The starting design was a 125-residue nanobody against the cytochrome b5 heme-binding domain of human neuferricin, and it could not be placed on that target with any confidence. All structures and binding effects described here were computed, and none was measured in a laboratory.

Target sequence: FRLFIPEELSRYRGGPGDPGLYLALLGRVYDVSSGRRHYEPGSHYSGFAGRDASRAFVTGDCSEAGLVDDVSDLSAAEMLTLHNWLSFYEKNYVCVGRVT

Starting nanobody: QVQLQESGGGLVQPGGSLRLSCAASGFTLSDYVTSWVRQAPGEGREWVSYISRGGGSTYYADSVKGRFTIARDNVKNTLYLLMDSLKSDDTAVYYCARSFTGFPLPEFGYGFDVWGQGTQVTVSS

Predicted structure:
Amino acid sequence: FRLFIPEELSRYRGGPGDPGLYLALLGRVYDVSSGRRHYEPGSHYSGFAGRDASRAFVTGDCSEAGLVDDVSDLSAAEMLTLHNWLSFYEKNYVCVGRVT
Amino acid sequence: QVQLQESGGGLVQPGGSLRLSCAASGFTLSDYVTSWVRQAPGEGREWVSYISRGGGSTYYADSVKGRFTIARDNVKNTLYLLMDSLKSDDTAVYYCARSFTGFPLPEFGYGFDVWGQGTQVTVSS
Repeated sequence: FRLFIPEELSRYRGGPGDPGLYLALLGRVYDVSSGRRHYEPGSHYSGFAGRDASRAFVTGDCSEAGLVDDVSDLSAAEMLTLHNWLSFYEKNYVCVGRVT
Repeated sequence: QVQLQESGGGLVQPGGSLRLSCAASGFTLSDYVTSWVRQAPGEGREWVSYISRGGGSTYYADSVKGRFTIARDNVKNTLYLLMDSLKSDDTAVYYCARSFTGFPLPEFGYGFDVWGQGTQVTVSS
């Protein structure tokens, strides 16, 4: 279990020479190597790798502007959706740490 | 009360074009990630395209990229799939679907809570 500053987390994009393939959701960092086809460089969800893009889990916006952790304007139903995603990641991937 | 209704399918020659429509009632399309999913005879469902809640991102399966365009008309509350350069491999029933999550992963069976009835597209070779 590690604490990651955002700069350190950003190294885990699954590319050549990267130390791994991680993403964060609601501040929890997951090793998504077993789902590599979704998150590796060139894949549609590769923008999630190496960052906390919690907002995009609700909006589906995978642009740089949408791949952010700001969930302050999400409704209670939308926050429930994020917690359902968190449960999915806990079931399918190993939690390796937290951001900050 | 929540409903999706597809239309615009039909028979088309290879290289032809079609526009599919999906009218939503009982909810606002722009509040959800919405998708086109297709099922060819004897095959599983294939996630064809989606558009993000705000419209800032779209996805296309590799098999349709460059040929299909997803679009949304918020005034008519209608989702479209503009299909160009159609091939026999595009023959399928096309469904629109609403995701209750931010991005559906059909390979995991996660994300869709409302489906339309489907519209048949047949590309004769």

Residues are numbered sequentially along each chain, not by an antibody scheme. Every substitution was in the binder, and each variant was built on the running best.

The first variant made Phe103→Ile in CDR3, where the uncertain pose had left phenylalanine without assignable contacts. Carrying it, the binder was predicted to attach more firmly, and it became the running best. Ile103 nestled among target Tyr45, Phe48, Phe57 and Trp85, and its backbone hydrogen-bonded to that of Phe57. A compact aliphatic group probably fitted this aromatic pocket better than another ring.

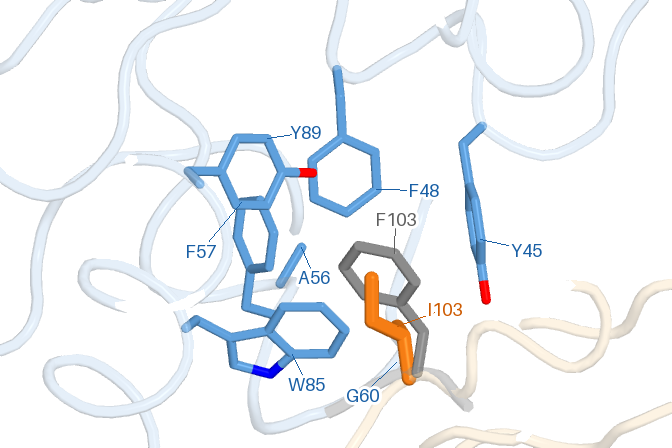
Phe103→Ile, with the old side chain gray, the new one orange, and target residues including Tyr45, Phe48, Phe57 and Trp85 blue. Only one of the repeated predictions is pictured each time, with dashes for its possible hydrogen bonds; the text follows the consensus of the predictions, so the two can differ.

Next came Ser57→Asn in CDR2 with Pro104→Ile and Phe108→Tyr in CDR3. Ser57 had touched target Asp61 and Cys62, the Pro104 backbone had bonded to target Tyr45, and Phe108 had rested on target Phe88. With these on the binder, predicted binding went up, and all three were kept. Asn57 bonded to the target Gly60 backbone, while the other two retained their partners. Binder Gly102 now paired backbones with target Phe57 and Val58, although other hydrogen bonds went, including Ile103's. The loop may have settled better, but no single substitution could be credited.

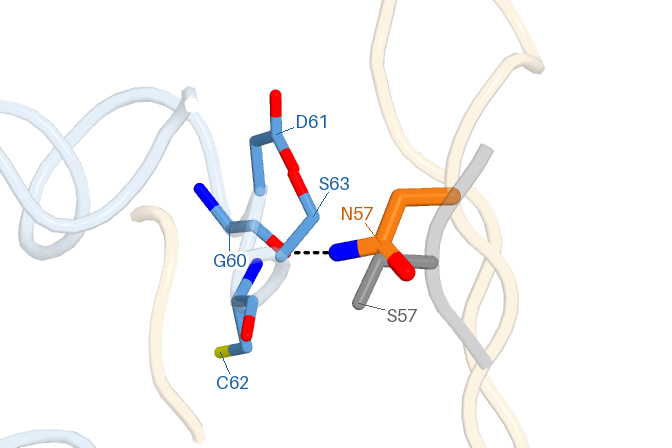
Ser57→Asn beside target Gly60, Asp61, Cys62 and Ser63.

Tyr59→Ser in CDR2 was combined with Gly102→Gln and Glu107→Gln in CDR3. Tyr59 had leaned on target His44, Gly102 had supplied the backbone pairing, and Glu107 had engaged target Arg37 and His38. Weaker binding was computed for the set, which was dropped. The pose shifted: Ser59 held no lasting contact, Gln102 traded the pairing for a bond to target Tyr45, and neutral Gln107 only grazed its former partners. Any of these losses could have mattered.

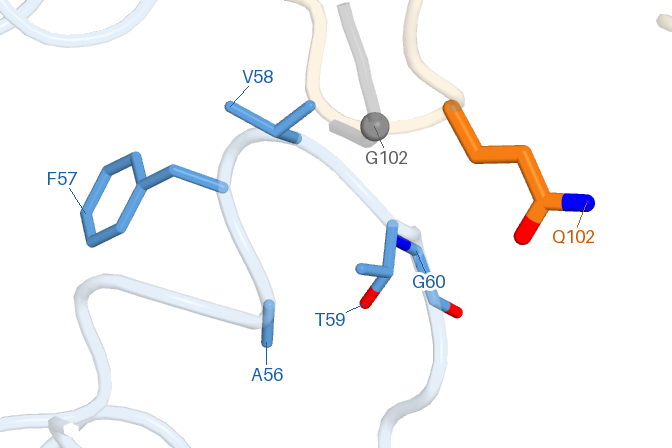
Gly102→Gln beside the target stretch from Ala56 to Gly60.

Another variant joined Asn57→Ser to the CDR3 substitutions Thr101→Ser and Tyr110→Phe. Asn57 had contacted target Gly60 and Asp61, Thr101 and Tyr110 had both lain against target Trp85, and Tyr110 had bonded to target Asn84. Set against the running best, its modelled binding was about the same, so it was not kept. Ser57 bonded to target Asp61 and Cys62, and Ser101 to Trp85, while Phe110 disengaged. Gains and losses may have cancelled.

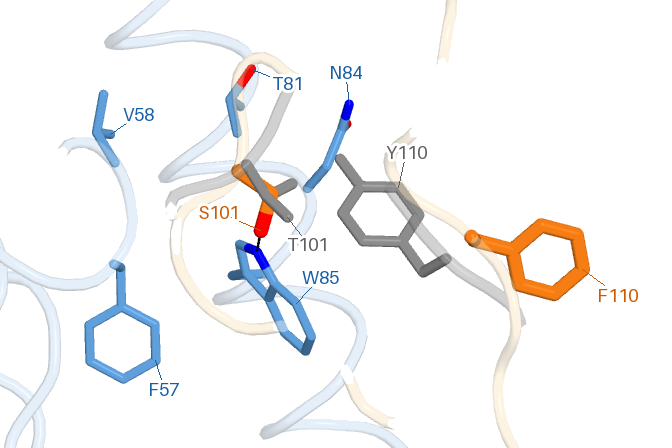
Thr101→Ser and Tyr110→Phe near target Thr81, Asn84 and Trp85.

Thr101→Ser was then tried alone, removing a methyl group from a residue resting on target Trp85. Under this substitution, predicted affinity moved downward, and threonine stayed. Serine still touched Trp85 and added hydrogen bonds to it and the target Phe57 backbone, so the contacts did not explain the decline.

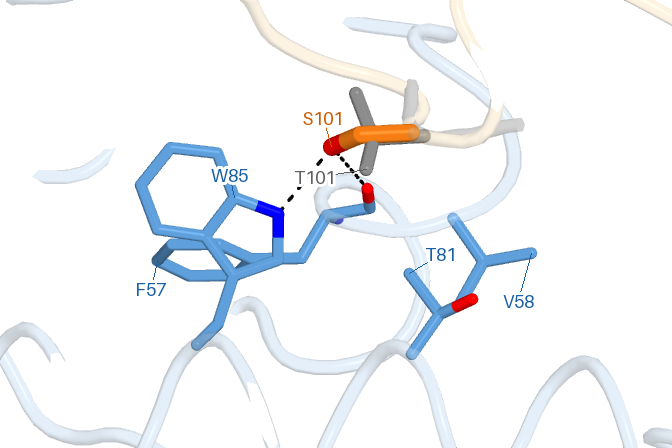
Thr101→Ser with target Phe57, Val58, Thr81 and Trp85.

Glu107→Asp shortened the side chain that had formed a salt bridge with target Arg37 and a hydrogen bond with His38. Carrying it, the binder was expected to attach less firmly, and glutamate was retained. Aspartate kept the bridge but lost the histidine bond, suggesting that reach mattered as well as charge.

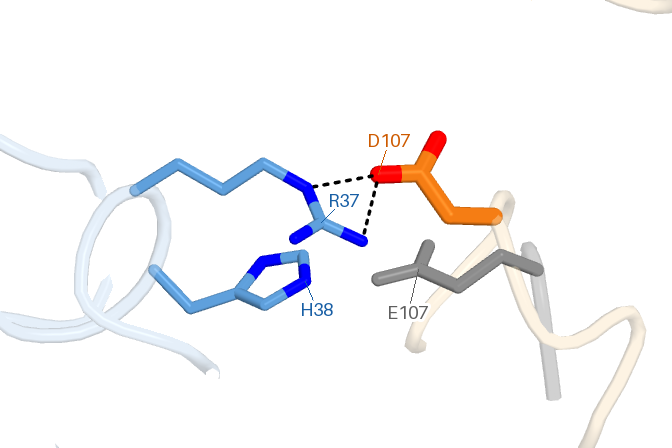
Glu107→Asp beside target Arg37 and His38.

Arg53→Tyr replaced the CDR2 residue that was salt-bridged to target Glu78. With tyrosine on the binder, predicted binding fell far below the running best, and the variant was discarded. No reliable pose remained, perhaps because the charge pair had anchored CDR2 and a neutral ring could not.

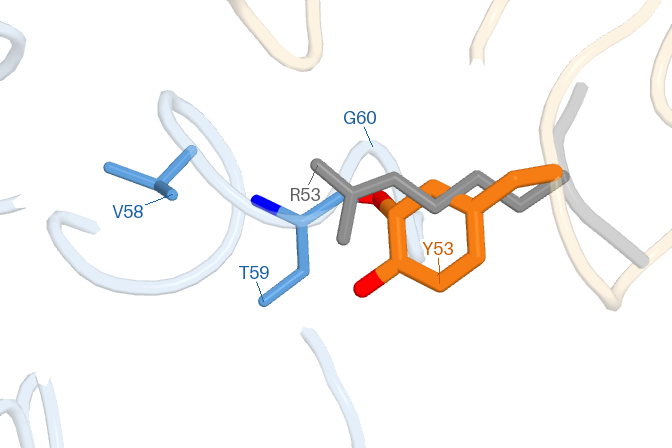
Arg53→Tyr near target Val58, Thr59 and Gly60, with the old binder overlaid on the new pose.

Phe100→Leu, Thr101→Ser and Gly111→Asp came together in CDR3. Phe100 had brushed target Thr81, Thr101 had rested on target Trp85, and Gly111 had lacked a regular partner. Tighter binding was computed for the trio, which became the running best. Leu100 skimmed target Val58 and Thr81, Ser101 hydrogen-bonded to Trp85, and Asp111 stayed unengaged. CDR2 also gained bonds to the target backbone at Thr59 and Cys62. Since Ser101 alone had been unfavorable, the benefit presumably came from its companions or the combination.

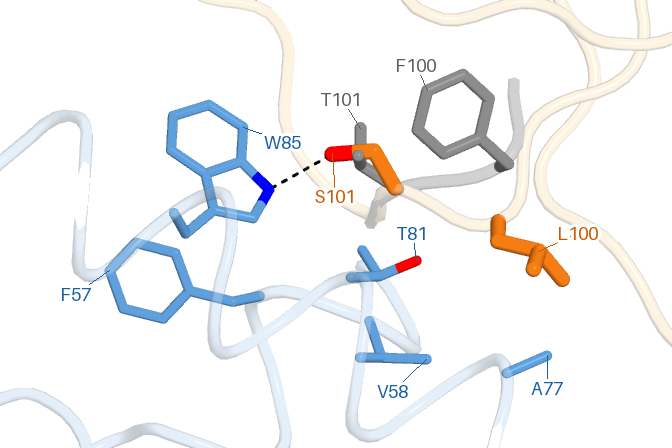
Thr101→Ser and Phe100→Leu near target Val58, Ala77, Thr81 and Trp85.

Leu29→Ile altered a CDR1 residue with no persistent target contact. Compared with the running best, its predicted binding was indistinguishable, and leucine stayed. Isoleucine found no partner either, which probably explained the tolerance.

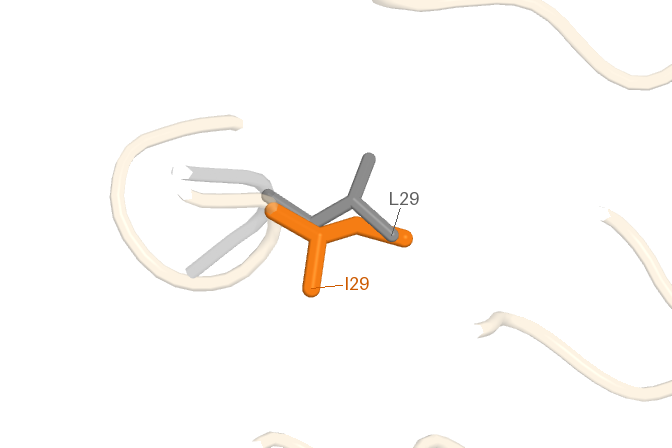
Leu29→Ile, with no target residue near enough to show.

Pro106→Ser changed a CDR3 residue that only grazed target His38. Under it, modelled affinity hardly moved, and proline remained. Serine brushed target Arg37 instead, and contacts elsewhere were exchanged, consistent with a peripheral position.

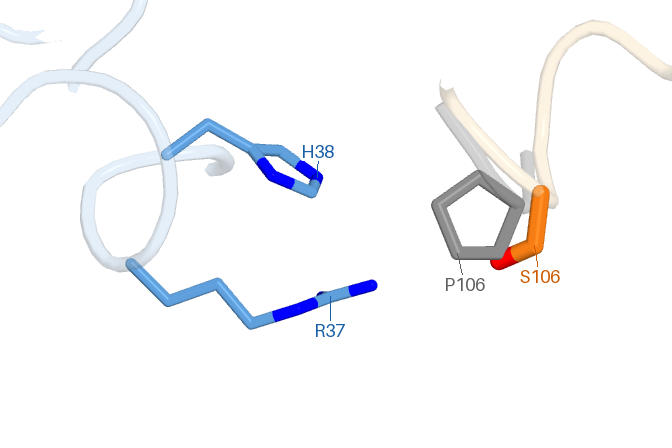
Pro106→Ser near target Arg37 and His38.

Asn57→Glu, Ile104→Phe and Tyr108→Ile followed. Asn57 had contacted target Asp61 and Cys62, the Ile104 backbone had bonded to target Tyr45, and Tyr108 had lain against target Trp85 and Phe88. Carrying these, the binder was predicted to hold less firmly, and none was kept. Phe104 and Ile108 preserved those contacts, but Glu57 lost the bond to Cys62 and put a negative charge beside Asp61. Repulsion was a plausible cause, though it was not isolated.

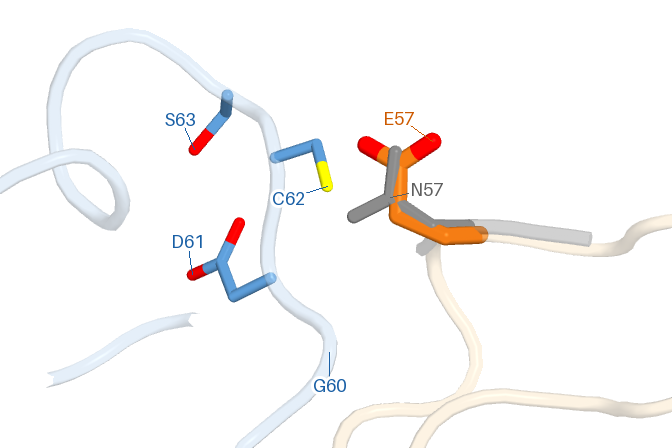
Asn57→Glu beside target Gly60, Asp61, Cys62 and Ser63.

Asn57→Ser, Ile104→Pro and Asp111→Gly changed the same partners of target Asp61, Cys62 and Tyr45, along with the unengaged aspartate. With these on the binder, computed binding dropped steeply, and the running best stood. Ser57 bonded to target Asp61, Cys62 and Ser63, and Pro104 kept the backbone bond to Tyr45, but binder Gly102 lost its pairing with target Phe57 and Val58. That pairing had appeared when Pro104 was first replaced, so proline may have constrained the loop unfavorably.

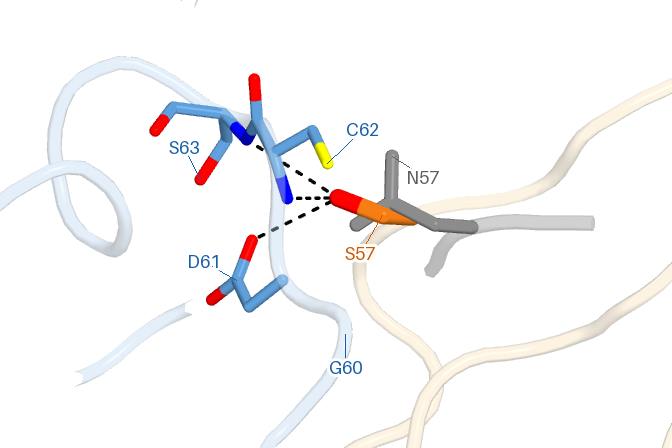
Asn57→Ser with target Gly60, Asp61, Cys62 and Ser63.

Ser101→Thr, Ile104→Leu and Pro106→Phe affected residues that had, respectively, bonded to target Trp85, bonded to target Tyr45 and skimmed target His38. Much weaker binding was computed, and the set was dropped. Thr101 touched target Thr81 and Trp85 without the hydrogen bond, Leu104 kept its backbone bond, and Phe106 found no stable partner. Each variant replacing Ile104 had now fared worse, hinting that its β-branched shape supported the loop, although other substitutions had always come along.

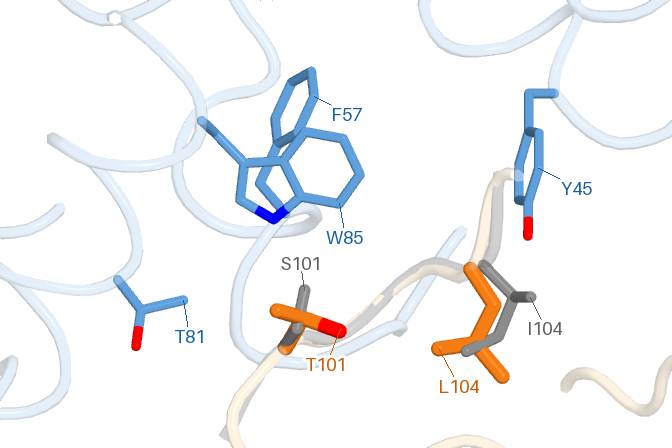
Ser101→Thr and Ile104→Leu with target Tyr45, Phe57, Thr81 and Trp85.

Leu100→Thr put a small polar residue where leucine had lightly touched target Val58 and Thr81. Set against the running best, it showed similar predicted binding, and leucine stayed. Thr100 bonded through its backbone to Thr81, while binder Asn57 lost contacts with target Asp61 and Cys62, possibly an even trade.

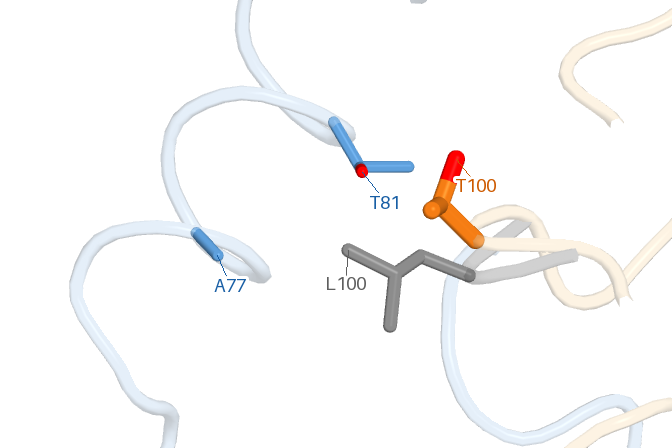
Leu100→Thr beside target Ala77 and Thr81.

Val33→Leu enlarged a CDR1 residue that had skimmed target Val58, Thr59 and Gly60. Under it, predicted affinity moved sharply upward, giving a new running best. Leu33 itself made no lasting target contact, but CDR2 rearranged its own: Tyr50 bonded to target Tyr45, Asn57 bonded to target His44, and Arg53 settled against target Val58, while bonds to the target backbone at Thr59 and Cys62 went. The effect was probably indirect, with leucine reseating the neighboring loop.

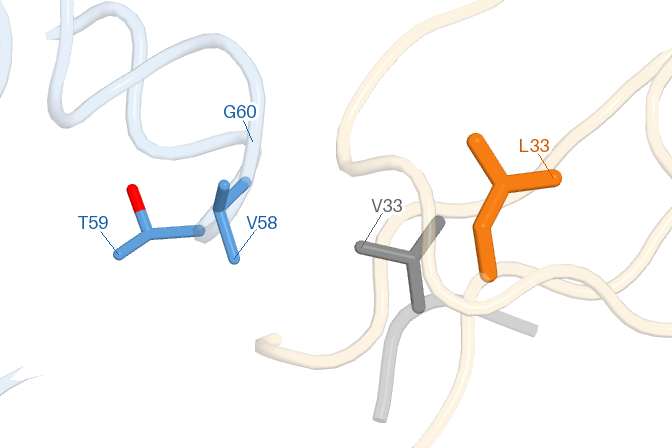
Val33→Leu near target Val58, Thr59 and Gly60.

Ile103→Leu, Leu105→Ile and Tyr108→Leu reworked the hydrophobic face of CDR3. Ile103 had filled the aromatic pocket, Leu105 had touched target His38, Tyr45, Trp85 and Phe88, and Tyr108 had also met Phe88. Carrying all three, the binder was predicted to attach about as firmly, and they were not adopted. Leu103 kept the pocket contacts, Ile105 lost only Phe88, and Leu108 moved to target Asn92. A new salt bridge from binder Asp62 to target Arg37 may have offset the lost packing.

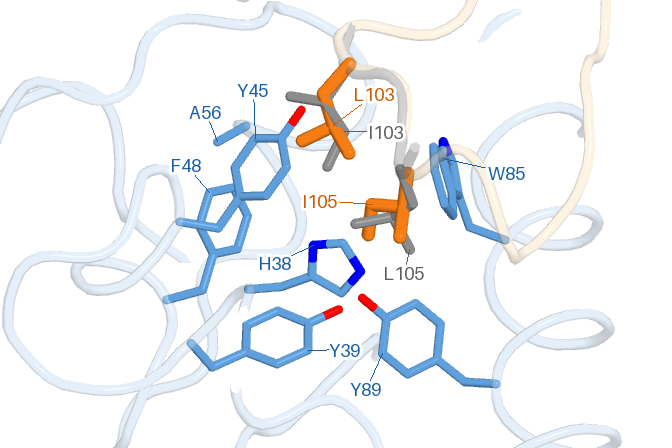
Ile103→Leu and Leu105→Ile among target residues including His38, Tyr45, Phe48 and Trp85.

Tyr59→Leu removed a CDR2 ring that had lain against target His44 and Tyr45. With it on the binder, computed binding stayed roughly flat, and tyrosine remained. Leucine still reached His44, which the earlier serine had not, so hydrophobic bulk may have sufficed.

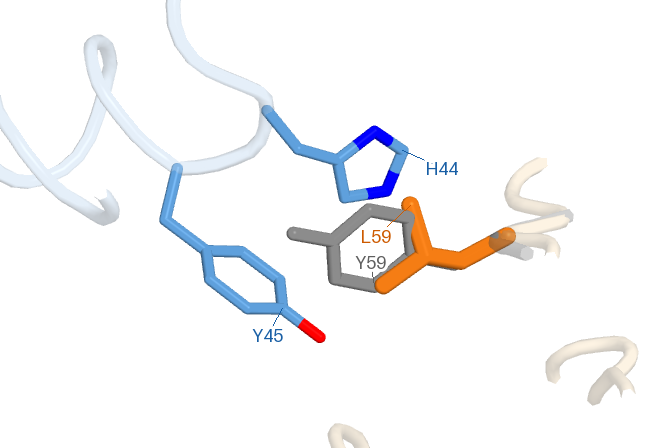
Tyr59→Leu beside target His44 and Tyr45.

The overall best was therefore the Val33→Leu variant, which also carried Ser57→Asn, Phe100→Leu, Thr101→Ser, Phe103→Ile, Pro104→Ile, Phe108→Tyr and Gly111→Asp. It had a confidently modelled interface and was predicted to bind far better than the start.

Final nanobody: QVQLQESGGGLVQPGGSLRLSCAASGFTLSDYLTSWVRQAPGEGREWVSYISRGGGNTYYADSVKGRFTIARDNVKNTLYLLMDSLKSDDTAVYYCARSLSGIILPEYGYDFDVWGQGTQVTVSS

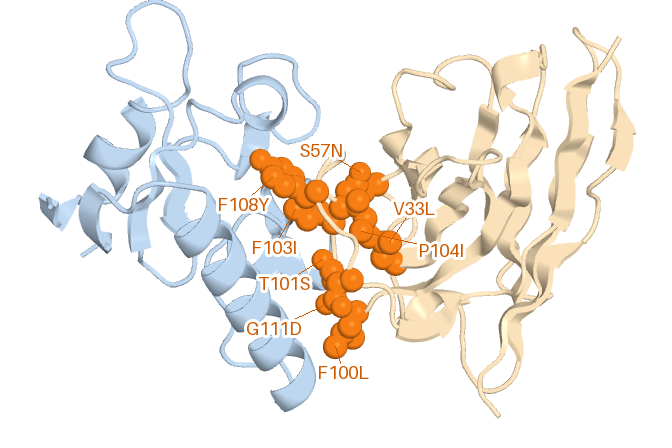
The whole final complex, with the target pale blue, the binder pale orange and side chains that differ from the start as orange spheres.

Overall, the predictions favored a CDR3 that presented aliphatic side chains to the target's aromatic surface. Isoleucine or leucine at binder position 103 sat among target Tyr45, Phe48, Phe57 and Trp85, with another at 105 beside it and binder Tyr108 on target Phe88. They also favored keeping binder Gly102 paired with the backbone of target Phe57 and Val58, with isoleucine at 104. Binder Ser101 bonded to target Trp85 but earned its place only in combination.

Around that core, the preferred binder had Arg53 facing target Glu78, a full-length Glu107 facing target Arg37, a neutral polar residue at 57, a sizeable hydrophobic one at 59, and Leu33 as likely indirect support. The predictions argued directly against tyrosine at binder position 53, aspartate at 107 and phenylalanine at 103. Less certainly, because these came only in combinations, they argued against an acid beside target Asp61, a larger residue in place of binder Gly102, and any replacement of binder Ile104.